Side-chain requirements for a minibinder against a phage head-tail connector protein

The target was a phage head-tail connector protein from Holdemanella, or possibly one domain of it: MDESNINMNSILESIKKCSGVSNWDSAFDPDLILFINSNFLALGQMGIESAKSFSVTDESTLWTDLMKDGPLLNAIKSWLYLKTRLEFDPPTGSALDSYKAMINEYEWRICSEVDYHGKLYN

The starting design was a helical minibinder of 69 residues: RSRASRVIDAAYEILDYIEANPARYTLQDVQRLAAEITAVSARHSYTPTQRIRLKRARLRVRRLIEQLQ

Computed backbone of the complex, before any changes:
């Protein structure tokens, strides 16, 4: 299996790459899947309706299973990469503060996209 | 806080949501969660408190499966 052949449309594979886990190393998949799926519940609470009851099962679950490509999906990807990395292997010192600040920025972007039609969440 | 603690918290958050929203989930969804909790339970050394929390999570999932069968 060629490790350079990462499917970035796979939620689990893309999260593993962003968390520094080789795609051939499945030892942490159970941890990552639980983190990812609890974070989809938070997305539902922010108003992402397709994230409610959405779950990653393995490498075959795709970003495009959640919603079509676009600015909202890009913000969600960035948010999930940061949230899951923080849960999996949190940085220390000023890097931790940077992660938290970026997460907060993406949450505002996501909520702004959801608020486009005047709906409020939280 | 350790990764072991954070992963247990994630499992509890998912369980809390399923129990509050049972109509949103299928038997297959809950069976997948059971398998994920079992896989996590086999990882690393857990403190006695963490082992109790994992055992309770596995019991809650078993009861959900029984309710959906």
């Amino acid at each position: 299996m060629d490790e350079s052949n990462i499917n970035m449309n796979s939620i689990l594979e893309s999260i593993k790459k962003c968390s520094g886990v080789s795609n051939w190393d499945s030892a942490f998949d159970p941890d990552l899947i639980l983190f990812i799926n609890s974070n989809f519940l938070a997305l539902g609470q922010m108003g992402i309706e397709s994230a409610k009851s959405f779950s990653v099962t393995d490498e075959s679950t795709l970003w495009t299973d959640l919603m079509k490509d676009g600015p909202l999906l890009n913000a969600i990807k960035s948010w999930l990469y940061l949230k899951t990395r923080l849960e999996f292997d949190p940085p220390t010192g000023s890097a931790l503060d940077s992660y938290k600040a970026m997460i907060n920025e993406y949450e505002w972007r996501i909520c702004s996209e959801v608020d486009y039609h005047g709906k409020l969440y939280n | 806080r350790s990764r072991a603690s954070r992963v247990i918290d994630a499992a509890y958050e998912i369980l809390d949501y399923i129990e509050a929203n049972p109509a949103r989930y299928t038997l297959q969804d809950v069976q997948r969660l059971a398998a994920e909790i079992t896989a996590v339970s086999a990882r690393h050394s857990y403190t006695p408190t963490q082992r109790i929390r994992l055992k309770r999570a596995r019991l809650r999932v078993r009861r959900l499966i029984e309710q959906l069968q």

The site centred on the target's helical residues P30, D31, I33, L34, F35, N37, S38 and L41, flanked by A27 and F28, the stretch from K52 to T57, and that from L86 to P90. The binder met it with helices 1 and 2 and the loop following each. All structures and changes in binding were computed, and none was confirmed by measurement. Each candidate was built from and compared with the best design so far, called the reference.

1. The predicted affinity conferred by R43Y trailed far behind that of the reference. From the loop after helix 2, the binder's arginine had hydrogen-bonded to the backbone of target A27, packed against F28 and formed a salt bridge with D31. Tyrosine only grazed these residues, probably because a rigid, neutral ring could not reproduce arginine's reach and charge.

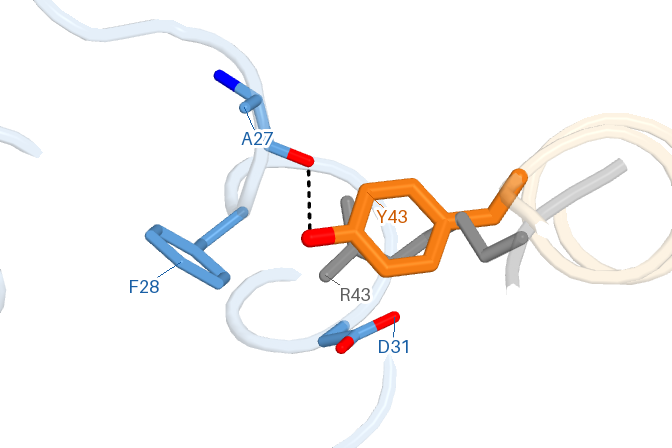
R43Y beside target A27, F28 and D31, with the old side chain gray, the new one orange and target residues blue. In every panel, a dashed line is a polar contact in that particular model; the text counts only contacts that most of the models share.

2. The helix 1 mutation R6I greatly weakened predicted binding. Arginine had lain against target F35, E87 and P90 and donated a hydrogen bond to the E87 backbone, which a short, branched hydrocarbon cannot do. The candidate could not be placed reliably on the target, so its own contacts were unknown.

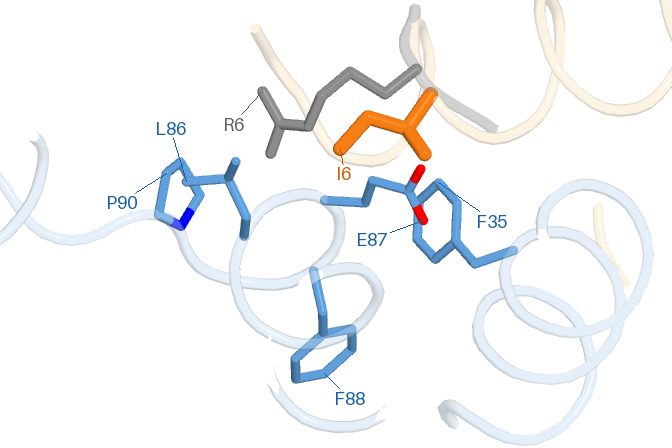
R6I overlaid on the earlier pose, near target F35, E87 and P90.

3. The R32L/E36I double substitution sharply reduced modelled affinity, and no dependable binding arrangement emerged. In helix 2, binder R32 had rested on target T57, and E36 on I33 and L34. Making both more hydrophobic did not help, although the loss could not be assigned to either alone.

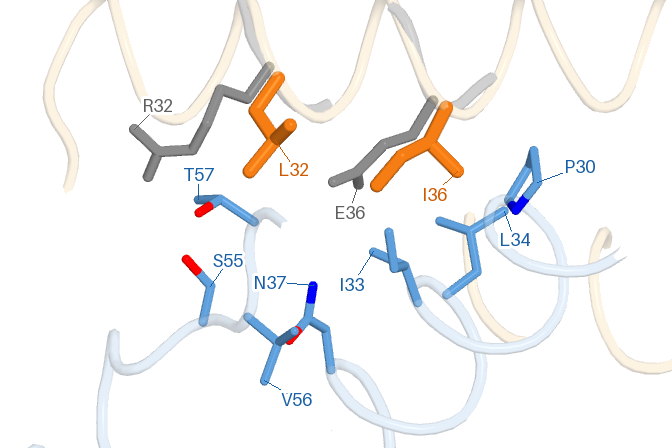
R32L/E36I overlaid on the earlier pose, near target I33, L34 and T57.

4. When V40K was introduced into the reference, predicted binding was much weakened. The helix 2 valine had fitted against the target's nonpolar P30 and L34. Lysine presumably brought too much length and charge into this space, but the modelled complex was too uncertain to show it.

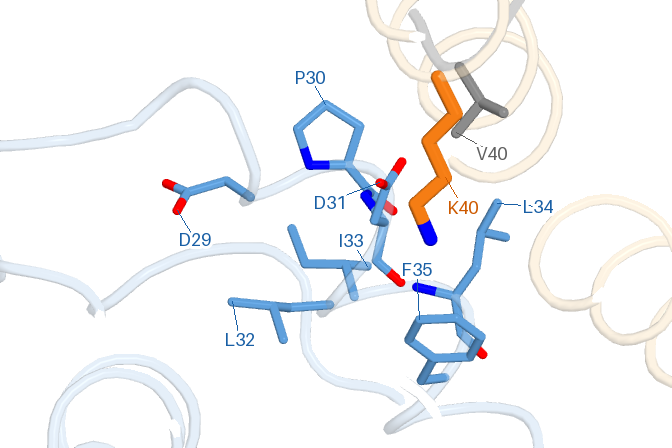
V40K overlaid on the earlier pose, near target P30, D31 and L34.

5. The computed affinity conferred by R3L/R6K fell below that of the reference. At the start of helix 1, leucine kept the packing against target F35 and F88 but lost the hydrogen bond from binder R3 to the F88 backbone. Lysine retained target F35 and the bond to the E87 backbone but no longer reached P90. Either loss might have contributed.

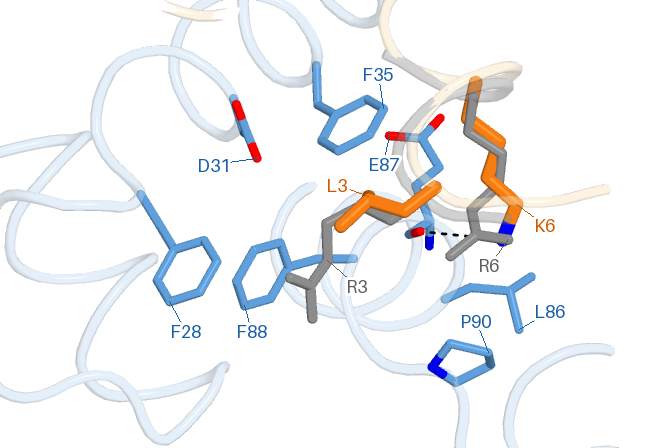
R3L/R6K beside target F35, E87, F88 and P90.

6. The loop mutation R24L strengthened predicted binding. Following helix 1, the binder's arginine had pressed against target K52, bringing like charges together. Leucine merely brushed target S53, so the gain probably came from relieving repulsion. This candidate became the reference.

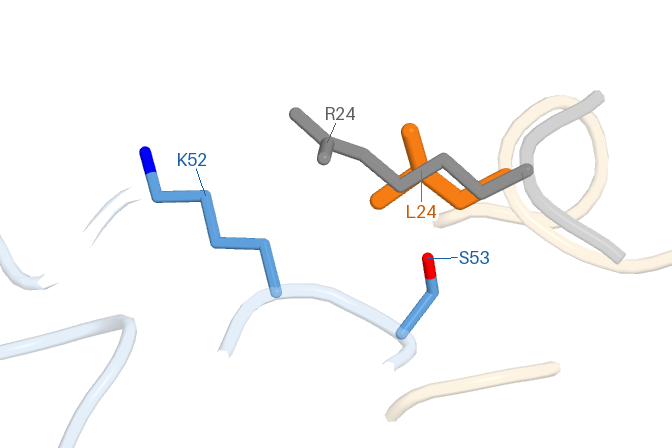
R24L beside target K52 and S53.

7. The R43Y substitution, repeated in the new reference, again greatly reduced predicted affinity. Here arginine had touched target P30 and hydrogen-bonded to the A27 backbone, whereas tyrosine kept only the P30 contact. Binder V7 and A11 also drew away from target L34, and binder Y25 from target S53. The missing backbone bond was common to both tests, suggesting that it helped to seat the binder.

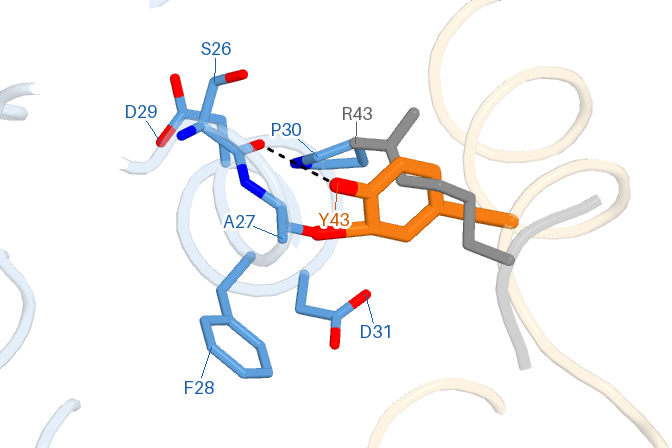
R43Y beside target A27, F28, P30 and D31.

8. When L24A/R32K was introduced, modelled binding became far weaker. Alanine, like leucine, only skimmed target S53. Lysine exchanged the arginine's packing on target T57 for a hydrogen bond to S55, while binder V7 lost contact with target L34. These modest shifts did not readily explain so large a decline.

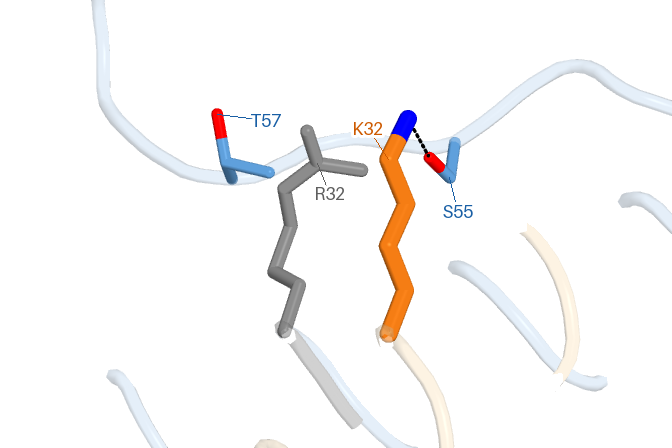
The R32K mutation beside target S55 and T57.

9. The predicted affinity conferred by A10G lagged far behind that of the reference, and the candidate's position on the target was uncertain. The helix 1 alanine had nestled against target L34 and F35. Glycine removes that methyl group and also tends to destabilize helices, and either effect could have been responsible.

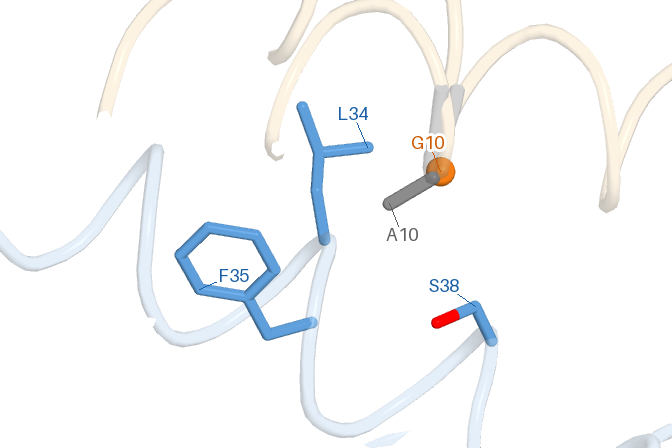
A10G overlaid on the earlier pose, near target L34, F35 and S38.

10. In the loop after helix 2, H44P strengthened computed binding. Histidine had packed against and hydrogen-bonded to target D31. Proline made no lasting contact with the target, although binder V40 now reached D31. Proline restricts the backbone and may have steadied the loop that carries binder R43, but the contacts alone did not account for the gain. This candidate, carrying R24L/H44P, became the reference.

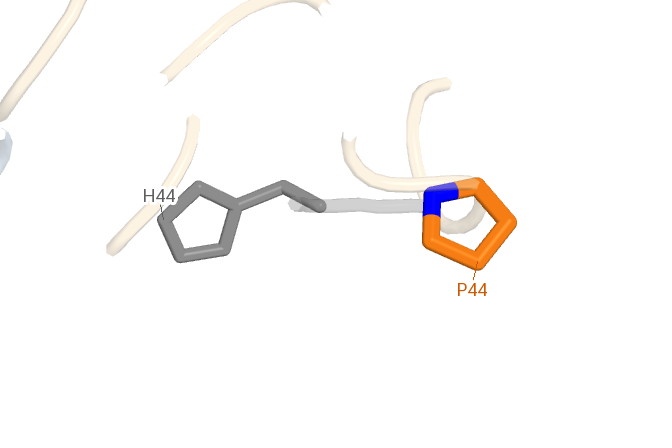
H44P with the old binder overlaid on the new pose and no target residue near enough to draw.

11. The L64I substitution was essentially neutral with respect to predicted affinity. Neither side chain at this helix 3 position engaged the target consistently, as expected for a conservative exchange away from the site. Binder Y25 lost its contact with target S53 at no evident cost. The mutation was not retained.

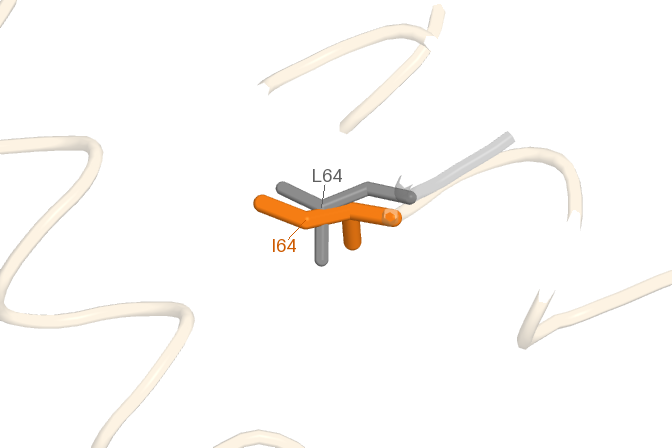
L64I, with no target residue near enough to draw.

12. When R6Y/Y17P was introduced, predicted binding was severely weakened, leaving no trustworthy model of the complex. The pair removed both the arginine that bonded to the target's E87 backbone and the tyrosine that covered target L41. Proline may also have distorted helix 1, but the effects could not be separated.

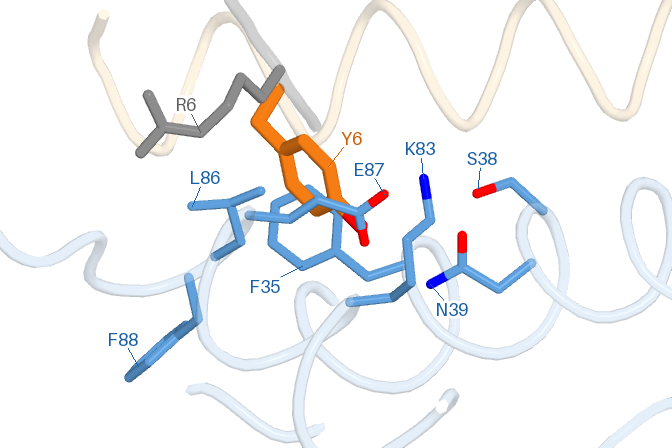
The R6Y mutation overlaid on the earlier pose, near target F35, E87 and F88.

13. The modelled affinity conferred by Y25K/E36T exceeded that of the reference. In the loop after helix 1, tyrosine had simply leaned on target S53, whereas lysine hydrogen-bonded to the F54 backbone and to S55. In helix 2, threonine kept glutamate's contacts with target I33 and L34 and added P30. Hydrogen bonds also appeared from binder Y17 to the target's K52 backbone, and from the binder's L24 backbone to target S53. Better polar pairing and closer packing may both have helped. Both mutations joined the reference.

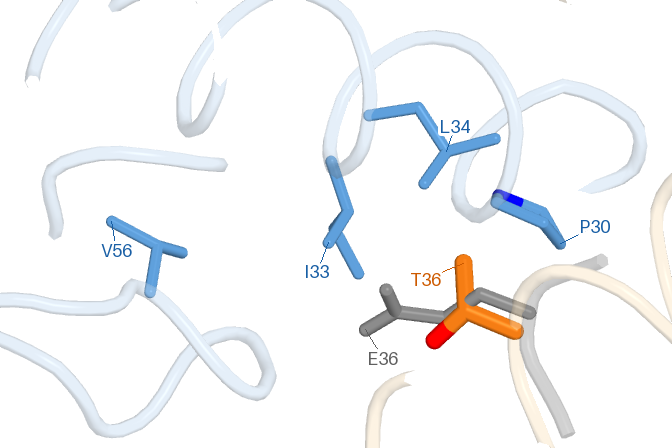
The E36T mutation beside target P30, I33 and L34.

14. The helix 1 mutation Y17Q left predicted binding about as it was. Glutamine still packed on target L41 and replaced the hydrogen bond to the K52 backbone with one to Q45. Binder I14 and L24 gained contacts with target L41 and K52, respectively. An aromatic ring therefore appeared dispensable here, but the reference kept its tyrosine.

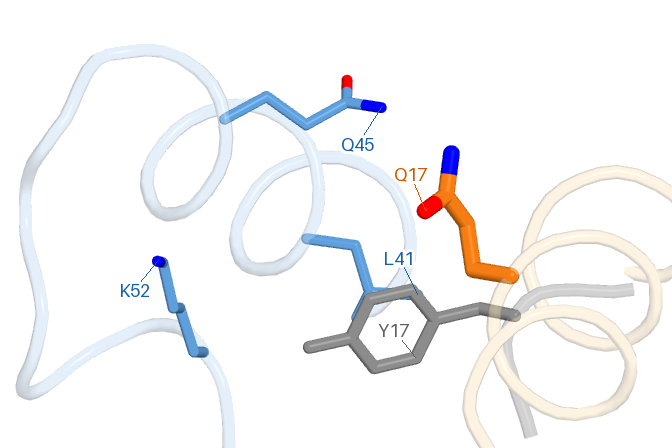
Y17Q beside target L41, Q45 and K52.

15. The I14V/R32L double substitution reduced computed affinity. In helix 1, isoleucine had spanned target L34, N37 and S38, whereas the shorter valine reached only S38. Leucine preserved the contact with target T57. Binder V40 also parted from target L34, and the binder's L24 backbone lost its bond to target S53. Thinner packing was a plausible cause, though a cost from R32L could not be excluded.

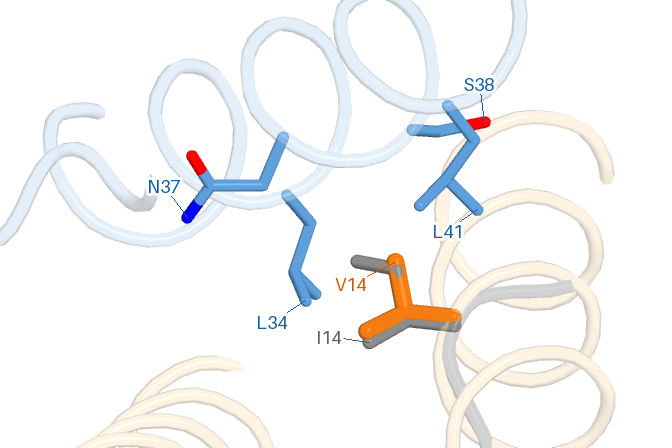
The I14V mutation beside target L34, N37, S38 and L41.

16. When V7T/I14E was introduced, predicted binding fell steeply and no convincing placement was found. Binder V7 had packed on target D31, L34 and F35, and binder I14 on target L34, N37 and S38. Together the mutations put a hydroxyl and a carboxylate on the nonpolar face of helix 1, where burial against the target would probably have been costly.

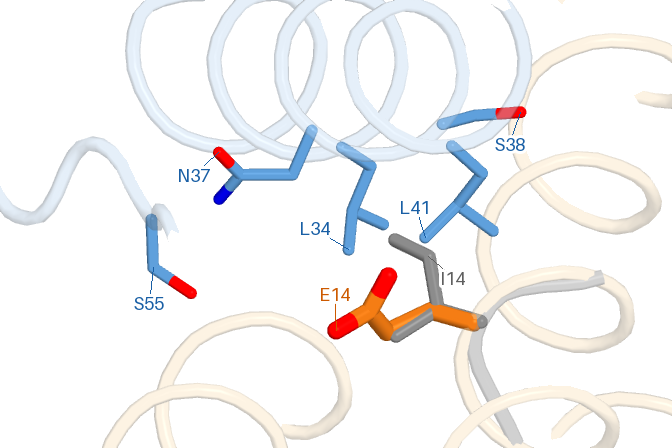
The I14E mutation overlaid on the earlier pose, near target L34, N37, S38 and L41.

The best design was candidate 13, carrying R24L/Y25K/E36T/H44P. Its interface was modelled with confidence, and its predicted binding was far better than that of the starting design.

Its sequence was: RSRASRVIDAAYEILDYIEANPALKTLQDVQRLAATITAVSARPSYTPTQRIRLKRARLRVRRLIEQLQ

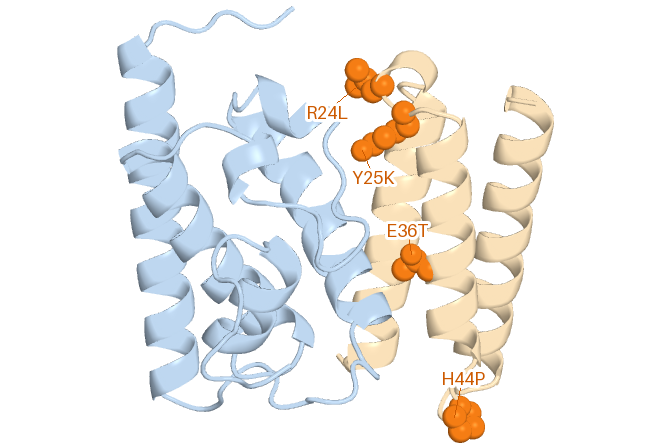
The final complex, with the target pale blue, the binder pale orange and the side chains that differ from the start as orange spheres.

The predictions favored compact nonpolar side chains over the target's P30, L34 and F35, supplied by binder V7, A10, I14, A39 and V40. On either side they favored arginines that bonded to the target's backbone: binder R3 and R6 to F88 and E87, and binder R43 to A27, with a salt bridge to target D31 in the final model.

Near target K52 to S55, the favored binder loop had an uncharged leucine at 24 and a hydrogen-bonding lysine at 25, the latter tested only together with threonine at 36. Proline was preferred to histidine at binder position 44, and either tyrosine or glutamine served at 17. Every candidate that replaced binder R32 fared worse, though each also carried another mutation.

The predictions argued against a positive charge beside target K52, charged or undersized side chains over target L34, glycine at binder position 10, and replacements for the anchoring arginines that gave up their reach or their bonds to the target's backbone.